# An antibody Fv against a TIR domain-containing protein from unclassified Methanosarcinales

Target sequence: MNKNLDAKVFAEKLKKLTSKNEVERRFKVFISHNSKDDAIACQLRNLLVVIPEMDVILDVCSFEVGEPLPERIVGDIKGCDCFVVFLTKNAEKSGWVNQEIGVAINADIKIIPIVEEGVCLALLEGRKYISLECGEAILDAFRTICDYHTKYENEW

Starting VH and VL, each numbered sequentially: VH: QVQLQESGPGLVKPSETLSVTCTVSGGSVGTLGQVWGWIRQPPGKGLEWIGSIYNSVLPYYNPSLKSRVTISVDTSKNQFSLKLSSVTAADTAVYYCARAEVAYDDEHPTRAIPFWAHWGQGTLVTVSS VL: DIQMTQSPSTLSASVGDSVTITCRASQSISSYLAWYQQKPGKAPKLLIYKASSLQSGVPSRFSGSGSGTEFTLTISSLQPDDFATYYCQQSLRYPWTFGQGTKLEIK

Computed backbone of the complex, before any changes:
Amino acid sequence: MNKNLDAKVFAEKLKKLTSKNEVERRFKVFISHNSKDDAIACQLRNLLVVIPEMDVILDVCSFEVGEPLPERIVGDIKGCDCFVVFLTKNAEKSGWVNQEIGVAINADIKIIPIVEEGVCLALLEGRKYISLECGEAILDAFRTICDYHTKYENEW
Amino acid sequence: QVQLQESGPGLVKPSETLSVTCTVSGGSVGTLGQVWGWIRQPPGKGLEWIGSIYNSVLPYYNPSLKSRVTISVDTSKNQFSLKLSSVTAADTAVYYCARAEVAYDDEHPTRAIPFWAHWGQGTLVTVSS
Amino acid sequence: DIQMTQSPSTLSASVGDSVTITCRASQSISSYLAWYQQKPGKAPKLLIYKASSLQSGVPSRFSGSGSGTEFTLTISSLQPDDFATYYCQQSLRYPWTFGQGTKLEIK
Repeated sequence: MNKNLDAKVFAEKLKKLTSKNEVERRFKVFISHNSKDDAIACQLRNLLVVIPEMDVILDVCSFEVGEPLPERIVGDIKGCDCFVVFLTKNAEKSGWVNQEIGVAINADIKIIPIVEEGVCLALLEGRKYISLECGEAILDAFRTICDYHTKYENEW
Repeated sequence: QVQLQESGPGLVKPSETLSVTCTVSGGSVGTLGQVWGWIRQPPGKGLEWIGSIYNSVLPYYNPSLKSRVTISVDTSKNQFSLKLSSVTAADTAVYYCARAEVAYDDEHPTRAIPFWAHWGQGTLVTVSS
Repeated sequence: DIQMTQSPSTLSASVGDSVTITCRASQSISSYLAWYQQKPGKAPKLLIYKASSLQSGVPSRFSGSGSGTEFTLTISSLQPDDFATYYCQQSLRYPWTFGQGTKLEIK
């Protein structure tokens, strides 16, 4: 019997329609980073935010230790099309960055890791990533996100 | 104080490629975070956005022209260029290059609001046999 | 595409008058609206961005208002230099589109 599956599919479609009617829905990028990496994360945000029909959420993960993520942040991650995370030595020990990664994985969100040498990938083990030590890491991330944005627009 | 100057052929024959170049001074066309664009105006008519190029690498084109238009950047000459292929008399216009500035949306600070703050003086290109 | 419709197409006024030019979007564009002034043989000049923000160097007799689908440009106490063509433009969604223009003529 598919009654629960049919109702779930209907509820998902209704949620999509409601979101569409809210106002102009844009391709949404969520940038996860530790507050000590704010400068490099802002560089990426500044490249992306000028791209037409794109929303760029720059989240600062500086509140740690035992605190759950605010519902707003969880909602922003679940509602984004692309989750970018700076996996630095600063972020590796951040409970909030790891919680945000967990939300993105669980919601099956496209994840683009930018990884500092020597950092443990943990939940992102086995995924392709951009090396932060590459001289063009930020531009490579920009191109990757924009390529995905283009594919996203064409599929819809 | 960024300055923009168009240069173009003046006259182009039908079916050929129209090419206009914008020379930038007082700034660098290669500066990341910048938006450069082309706008045209047929004589006695209104303005039409042709396309933009973001961060000197990513172009977006008006769908009505997309199959015929290319925008490119030459950082060594501090220029960006427009090419429009297979032209007809309908492509006769003054061609303007421009640079955008951005403001942020008060209600959605995750979003930029671009506007054409800097314009060249324009160059007329006529398509005629 | 988002169509931008200006009214009136032509407006006659005298120096010292106050005039209002209207721009209507075919769908909501929030505050993603700019106003430009263009004189014959010259490039457009930015007046107003973000619907109501005055560009640096533009006289305070120019003002913009509106949001969503209805926008106005108001020019108070017209000066001889203000007789020109005015364009609105939306930048919410590609293709970015201009209104057809409003020609402000001296009476």

Every structure and binding outcome here comes from computation, and none has been measured.

## Around the target's Val49 to Glu53 segment

The first variant is VH p.Val35Leu + VL p.Tyr94Phe. VH Val35 rests on target Val50, while VL Tyr94 lies against target Pro52 and makes a backbone hydrogen bond to target Glu53. What is the predicted binding consequence?

A steep decline from the starting design. The variant has no reliable pose, so its contacts cannot be read. Leucine may crowd a space that fits valine, but the two mutations cannot be judged separately.

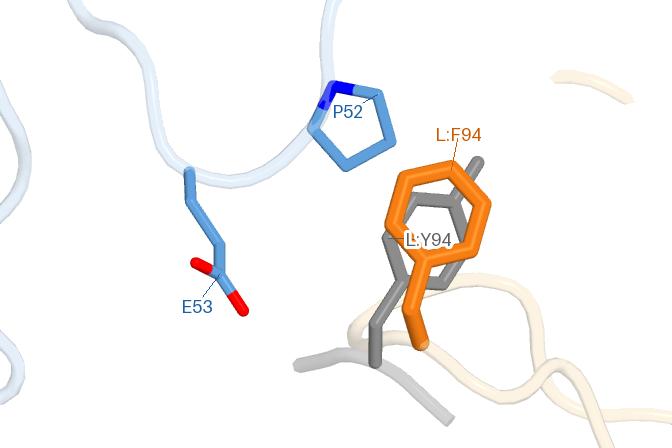
VL p.Tyr94Phe beside target Pro52 and Glu53, with the old side chain in gray, the new one in orange and target residues in blue. Dashes in these pictures mark polar contacts in a single prediction; a bond that most other predictions lack is treated as absent in the text.

VH Ala112, in CDR-H3, touches target Val49. Could you help me understand the effect of VH p.Ala112Ile on how well the binder recognises the target?

Predicted recognition suffers badly, and the model cannot place the binder with confidence. Isoleucine suits a hydrophobic neighbour chemically, so its branched bulk is the likelier problem.

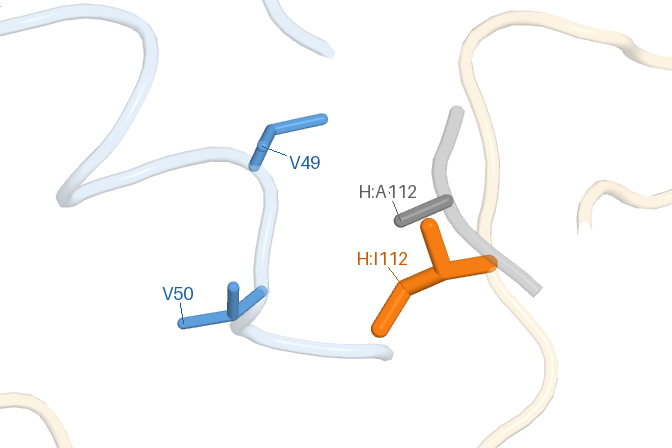
VH p.Ala112Ile near target Val49 and Val50.

VH Tyr104 also lies against target Val49, and VL Leu92 grazes target Glu24, Arg26 and Glu53. How does VH p.Tyr104Leu + VL p.Leu92Arg alter recognition?

It is predicted to worsen, and no dependable pose emerges. Losing the aromatic surface could be responsible, as could placing a positive charge near target Arg26.

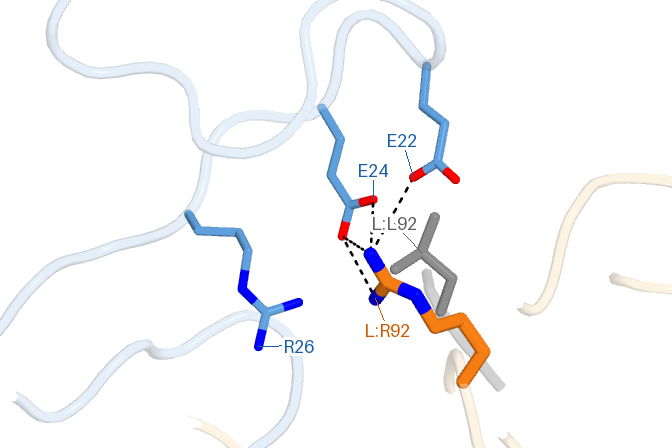
VL p.Leu92Arg with target Glu22, Glu24 and Arg26.

VL Arg93, in CDR-L3, leans on target Glu53. Put briefly, what does VL p.Arg93Ala do to binding?

The prediction is a large decline, with the pose left uncertain. Alanine gives up both the reach and the positive charge that probably suit this acidic neighbour. The starting design remains the current lead.

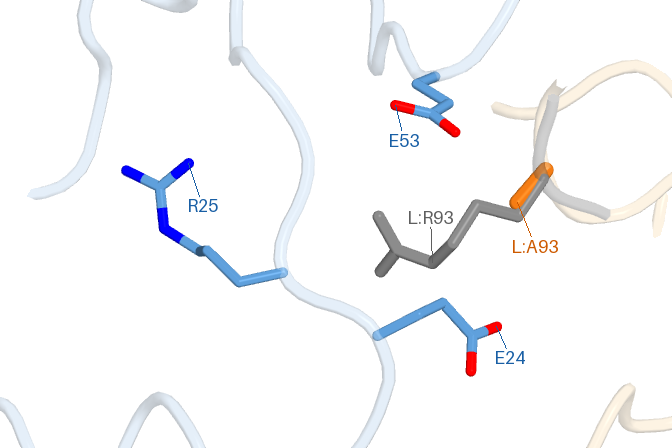
VL p.Arg93Ala, laid onto the earlier design's pose, with target Glu24, Arg25 and Glu53.

VH Pro114 has no consistent contact with the target, and VL Leu92 only brushes target Glu24, Arg26 and Glu53. I wonder, what effect does VH p.Pro114Val + VL p.Leu92Tyr have on recognition?

Predicted recognition improves, and this variant becomes the current lead. VL Tyr92 forms a backbone hydrogen bond to target Arg26, and VH Val114 lightly touches target Val50. In CDR-H2, VH Asn55 gains packing on target Leu47, as does VH Leu58 on target Phe142. The loops may be seating more closely, though neither mutation can take the credit alone.

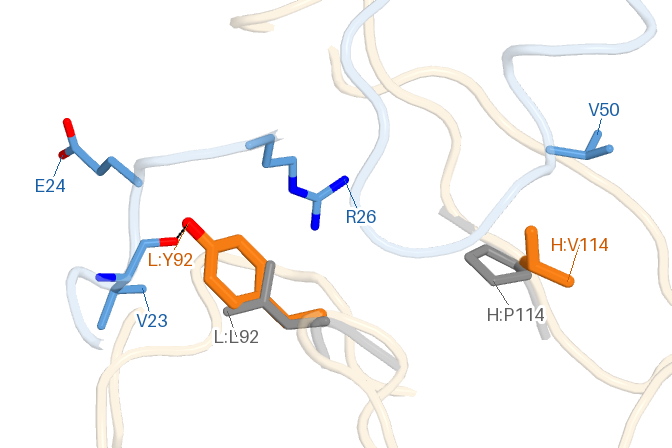
VL p.Leu92Tyr + VH p.Pro114Val with target Val23, Glu24, Arg26 and Val50.

## CDR-H2 and the target's Phe142 helix

VH Leu58 now sits against Phe142 and Cys146, on one face of a target helix. How does VH p.Leu58Phe change the way the binder recognises the target?

Recognition improves in the model, and the mutation is carried forward. VH Phe58 keeps both contacts and also reaches target Ile51. VH Val57 picks up target Arg143, while VH Arg111 loses a hydrogen bond to the backbone of target Glu24. The broad ring plausibly fits the nonpolar surface between the helix and the neighbouring loop.

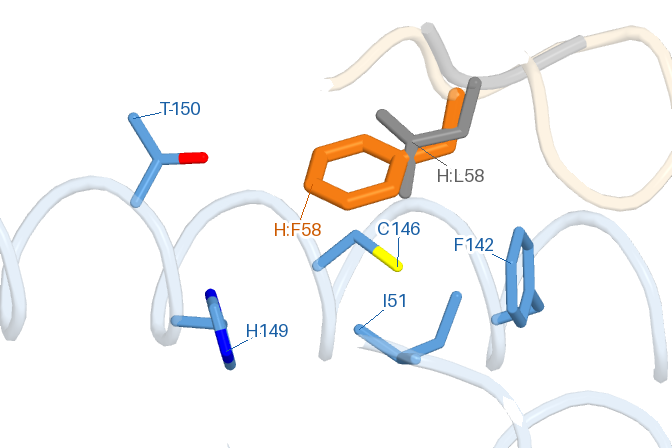
VH p.Leu58Phe among target Ile51, Phe142, Cys146, His149 and Thr150.

VH Asn55 donates a hydrogen bond to the backbone of target Leu47 and nestles against target Leu47 and Phe142. VH Val57 contacts target Leu139, Phe142 and Arg143. In short, what is the binding consequence of VH p.Asn55Lys + p.Val57Leu?

A sharp predicted decline. VH Lys55 merely skims target Leu139, VH Leu57 retains only target Phe142, and VH Phe58 loses its contact with that same residue. A long, charged lysine probably fits this greasy patch poorly, although the larger leucine may also disturb it.

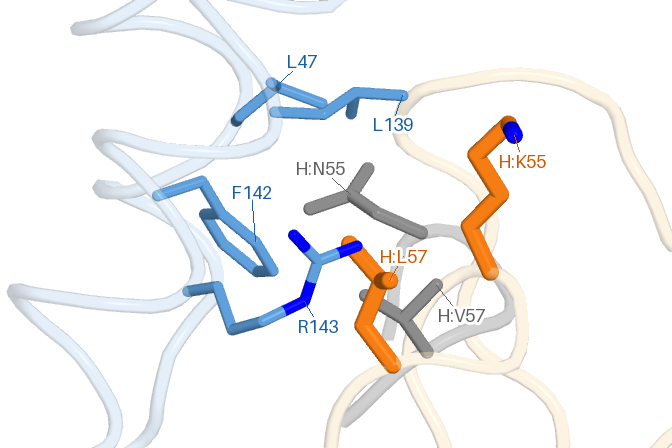
VH p.Val57Leu + p.Asn55Lys with target Leu47, Leu139, Phe142 and Arg143.

## Polar contacts near target Glu53 and Asp55

VH Thr110 lies along target Asp55, Val56 and Ile57, hydrogen bonding to Asp55 and pairing backbones with Val56. VH Arg111 forms a salt bridge with target Asp55 and rests on target Arg26 despite their like charges. Could you explain how VH p.Thr110Ala + p.Arg111Lys affects recognition?

It suffers greatly in the prediction. VH Ala110 loses the hydrogen bonds and only grazes target Arg45, Val49 and Val56. VH Lys111 keeps the salt bridge and stays near target Arg26, but no longer packs against it. Keeping the charge seems insufficient, though the damage could come from either position.

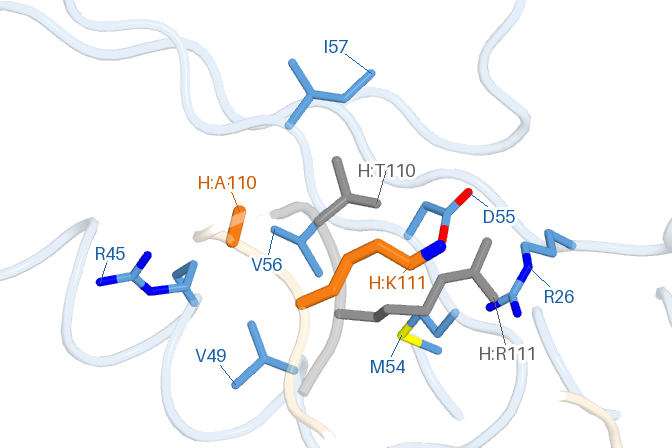
VH p.Thr110Ala + p.Arg111Lys with target Arg26, Arg45, Val49, Asp55, Val56 and Ile57.

VH Phe58 covers target Ile51, Phe142 and Cys146. VH Tyr60 touches target Pro52, His149 and Glu153, with a hydrogen bond to the last. How does VH p.Phe58Leu + p.Tyr60Arg alter recognition?

Predicted recognition is essentially unchanged, so the current lead stays. The pose shifts: VH Leu58 keeps the same three partners, and VH Arg60 forms a salt bridge with target Glu53. VH His108 reaches target Val23, and VH Arg111 and VL Tyr92 both hydrogen bond to the backbone of target Glu24. Meanwhile, VH Val57 leaves target Arg143 and VL Tyr94 loses its bond to target Glu53. The gains and losses appear to cancel.

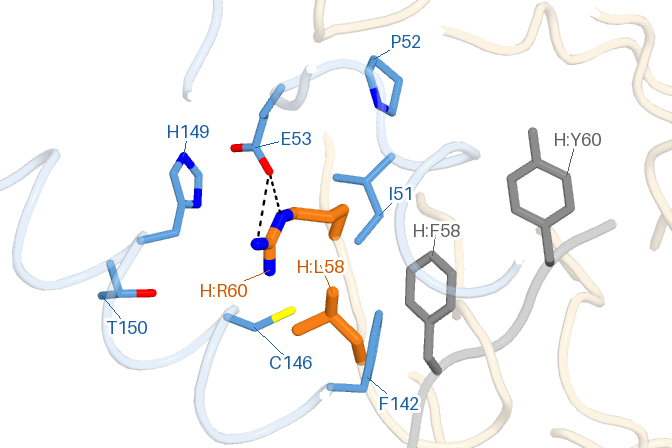
VH p.Phe58Leu + p.Tyr60Arg with target Ile51, Pro52, Glu53, Phe142, Cys146 and His149.

## Packing on target Val50 and Pro52

VH Val35, in CDR-H1, still rests on target Val50. In a phrase, what is the binding consequence of VH p.Val35Tyr?

A severe predicted decline, with no trustworthy pose. This mutation stands alone, and together with the earlier leucine variant it suggests that the position has little room for anything larger than valine.

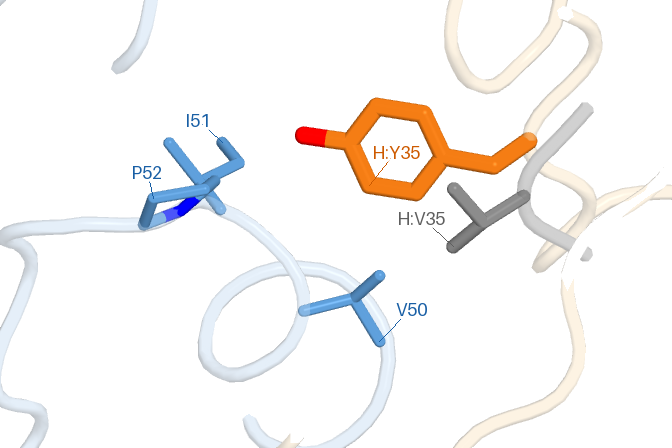
VH p.Val35Tyr beside target Val50, Ile51 and Pro52.

VL Tyr94 packs against target Pro52 and makes its backbone hydrogen bond to target Glu53, whereas VL Trp96 has no lasting contact with the target. Can you help me see what VL p.Tyr94Leu + p.Trp96Leu does to recognition?

Modelled recognition improves, giving a new current lead. VL Leu94 preserves both interactions, so neither needs an aromatic ring, and VL Leu96 just reaches target Pro52. VL Arg93 gains a hydrogen bond to the backbone of target Arg25, and VH Tyr60 gains contact with target Cys146. The smaller pair may let the binder settle differently. The improvement comes even though VH Thr110 loses its hydrogen bonds to target Asp55 and Val56 and its packing on Val56, so those contacts appear dispensable here.

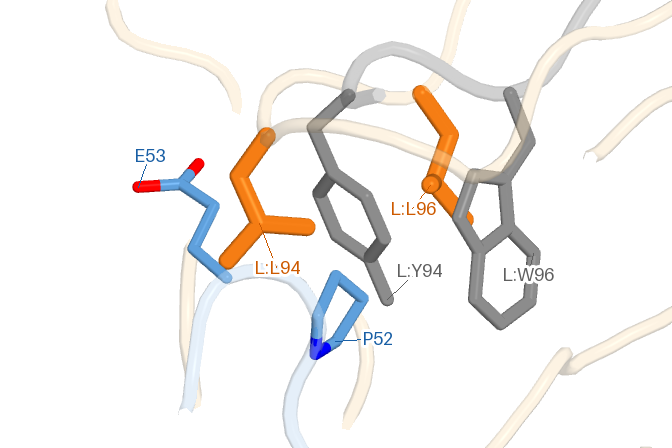
VL p.Tyr94Leu + p.Trp96Leu beside target Pro52 and Glu53.

## The heavy-chain loops on either side of target Val50

VH Leu32 touches target Leu47, and VH Arg111 still lies on target Arg26 while forming its salt bridge with target Asp55. How does VH p.Leu32Val + p.Arg111Thr affect the way the target is recognised?

Recognition worsens in the model. VH Val32 keeps its contact, but VH Thr111 hardly reaches either partner. New packing by VH Tyr104 and Ala112 on target Val49 does not compensate, nor does a backbone hydrogen bond from VL Tyr92 to target Arg26. Losing arginine's salt bridge and packing is the likelier cause, although that mutation is not isolated.

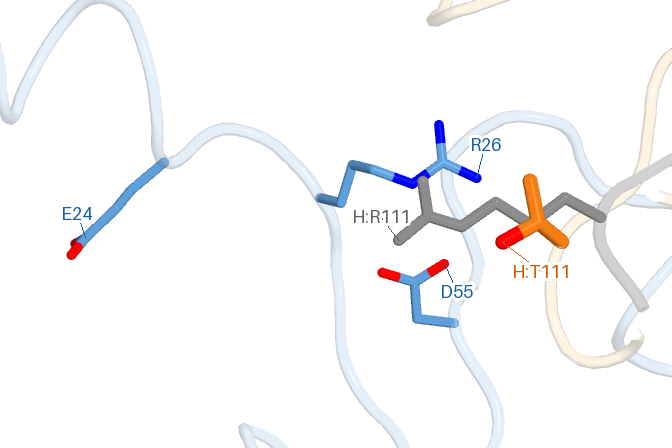
VH p.Arg111Thr with target Glu24, Arg26 and Asp55.

In the current lead, VH Tyr60 contacts target Ile51, Cys146 and His149 and hydrogen bonds to His149, while VH Ala112 sits on target Val50. Briefly, what follows for binding from VH p.Tyr60Ser + p.Ala112Asn?

A large predicted decline. VH Ser60 has no stable contact, and VH Asn112 meets target Val49 instead of Val50. VH Phe58 trades target Asp147 for Ile51, VH Pro109 gains a backbone hydrogen bond to target Arg45, and VH Thr110 packs on target Asp55. Serine is probably too short to span the gap, and asparagine may be too large or too polar for its site. Either could explain the result.

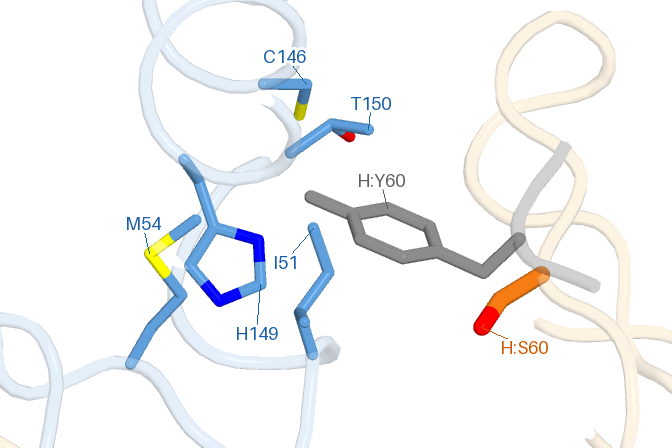
VH p.Tyr60Ser with target Ile51, Met54, Cys146, His149 and Thr150.

VH Asn55 retains its hydrogen bond to the backbone of target Leu47 and its packing on target Leu47 and Phe142. Could you tell me how VH p.Asn55Ser affects recognition?

Predicted recognition looks much the same, and the mutation is not kept. VH Ser55 only brushes those two residues. VH Leu32 moves from target Leu47 to Leu139, and VH Tyr54 takes up the contact with target Phe142 that VH Phe58 loses. The asparagine's hydrogen bond therefore seems optional when a small replacement lets its neighbours adjust.

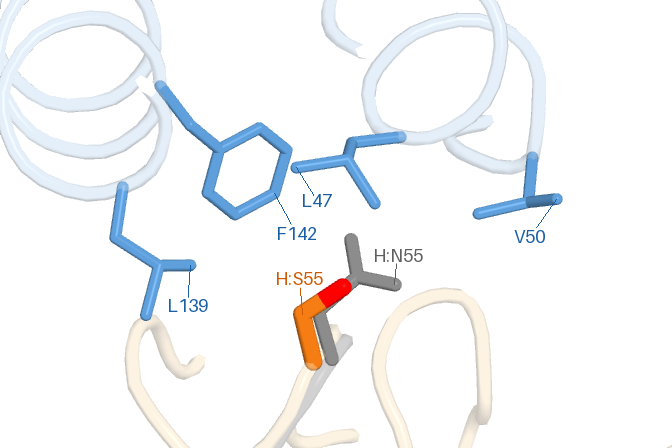
VH p.Asn55Ser with target Leu47, Val50, Leu139 and Phe142.

## What this target asks of a binder

The best design carries VH p.Leu58Phe + p.Pro114Val and VL p.Leu92Tyr + p.Tyr94Leu + p.Trp96Leu. It is predicted to bind far better than the starting design, and its interface is modelled with confidence.

Its sequences are: VH: QVQLQESGPGLVKPSETLSVTCTVSGGSVGTLGQVWGWIRQPPGKGLEWIGSIYNSVFPYYNPSLKSRVTISVDTSKNQFSLKLSSVTAADTAVYYCARAEVAYDDEHPTRAIVFWAHWGQGTLVTVSS VL: DIQMTQSPSTLSASVGDSVTITCRASQSISSYLAWYQQKPGKAPKLLIYKASSLQSGVPSRFSGSGSGTEFTLTISSLQPDDFATYYCQQSYRLPLTFGQGTKLEIK

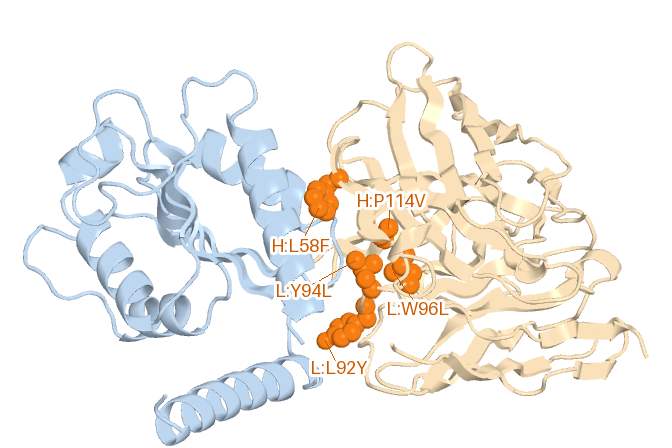
The whole final complex, with the target in pale blue, the binder in pale orange and side chains that differ from the start as orange spheres.

At the centre, the predictions favor close nonpolar packing on target Val50, Ile51 and Pro52. Compact VH Val35 and Ala112 meet Val50, VH Tyr54 spans all three, and VL Leu94 covers Pro52. Along the target helix from Phe142 to His149, they favor VH Val57 and the rings of VH Phe58 and Tyr60, although leucine at 58 paired with arginine at 60 does about as well. VH Leu32 and a small polar residue at VH 55 adjoin target Leu47.

At the polar edge, the predictions favor two arginines: VH Arg111 pairs with target Asp55, and VL Arg93 with target Glu53. VL Arg93 and Tyr92 also hydrogen bond to the target backbone at Arg25 and Val23, respectively.

The clearest things to avoid are added bulk at VH 35 or 112 and trimming VL Arg93 to alanine. On evidence from paired mutations only, the predictions also disfavor lysine at VH 55, serine at VH 60 and replacing VH Arg111.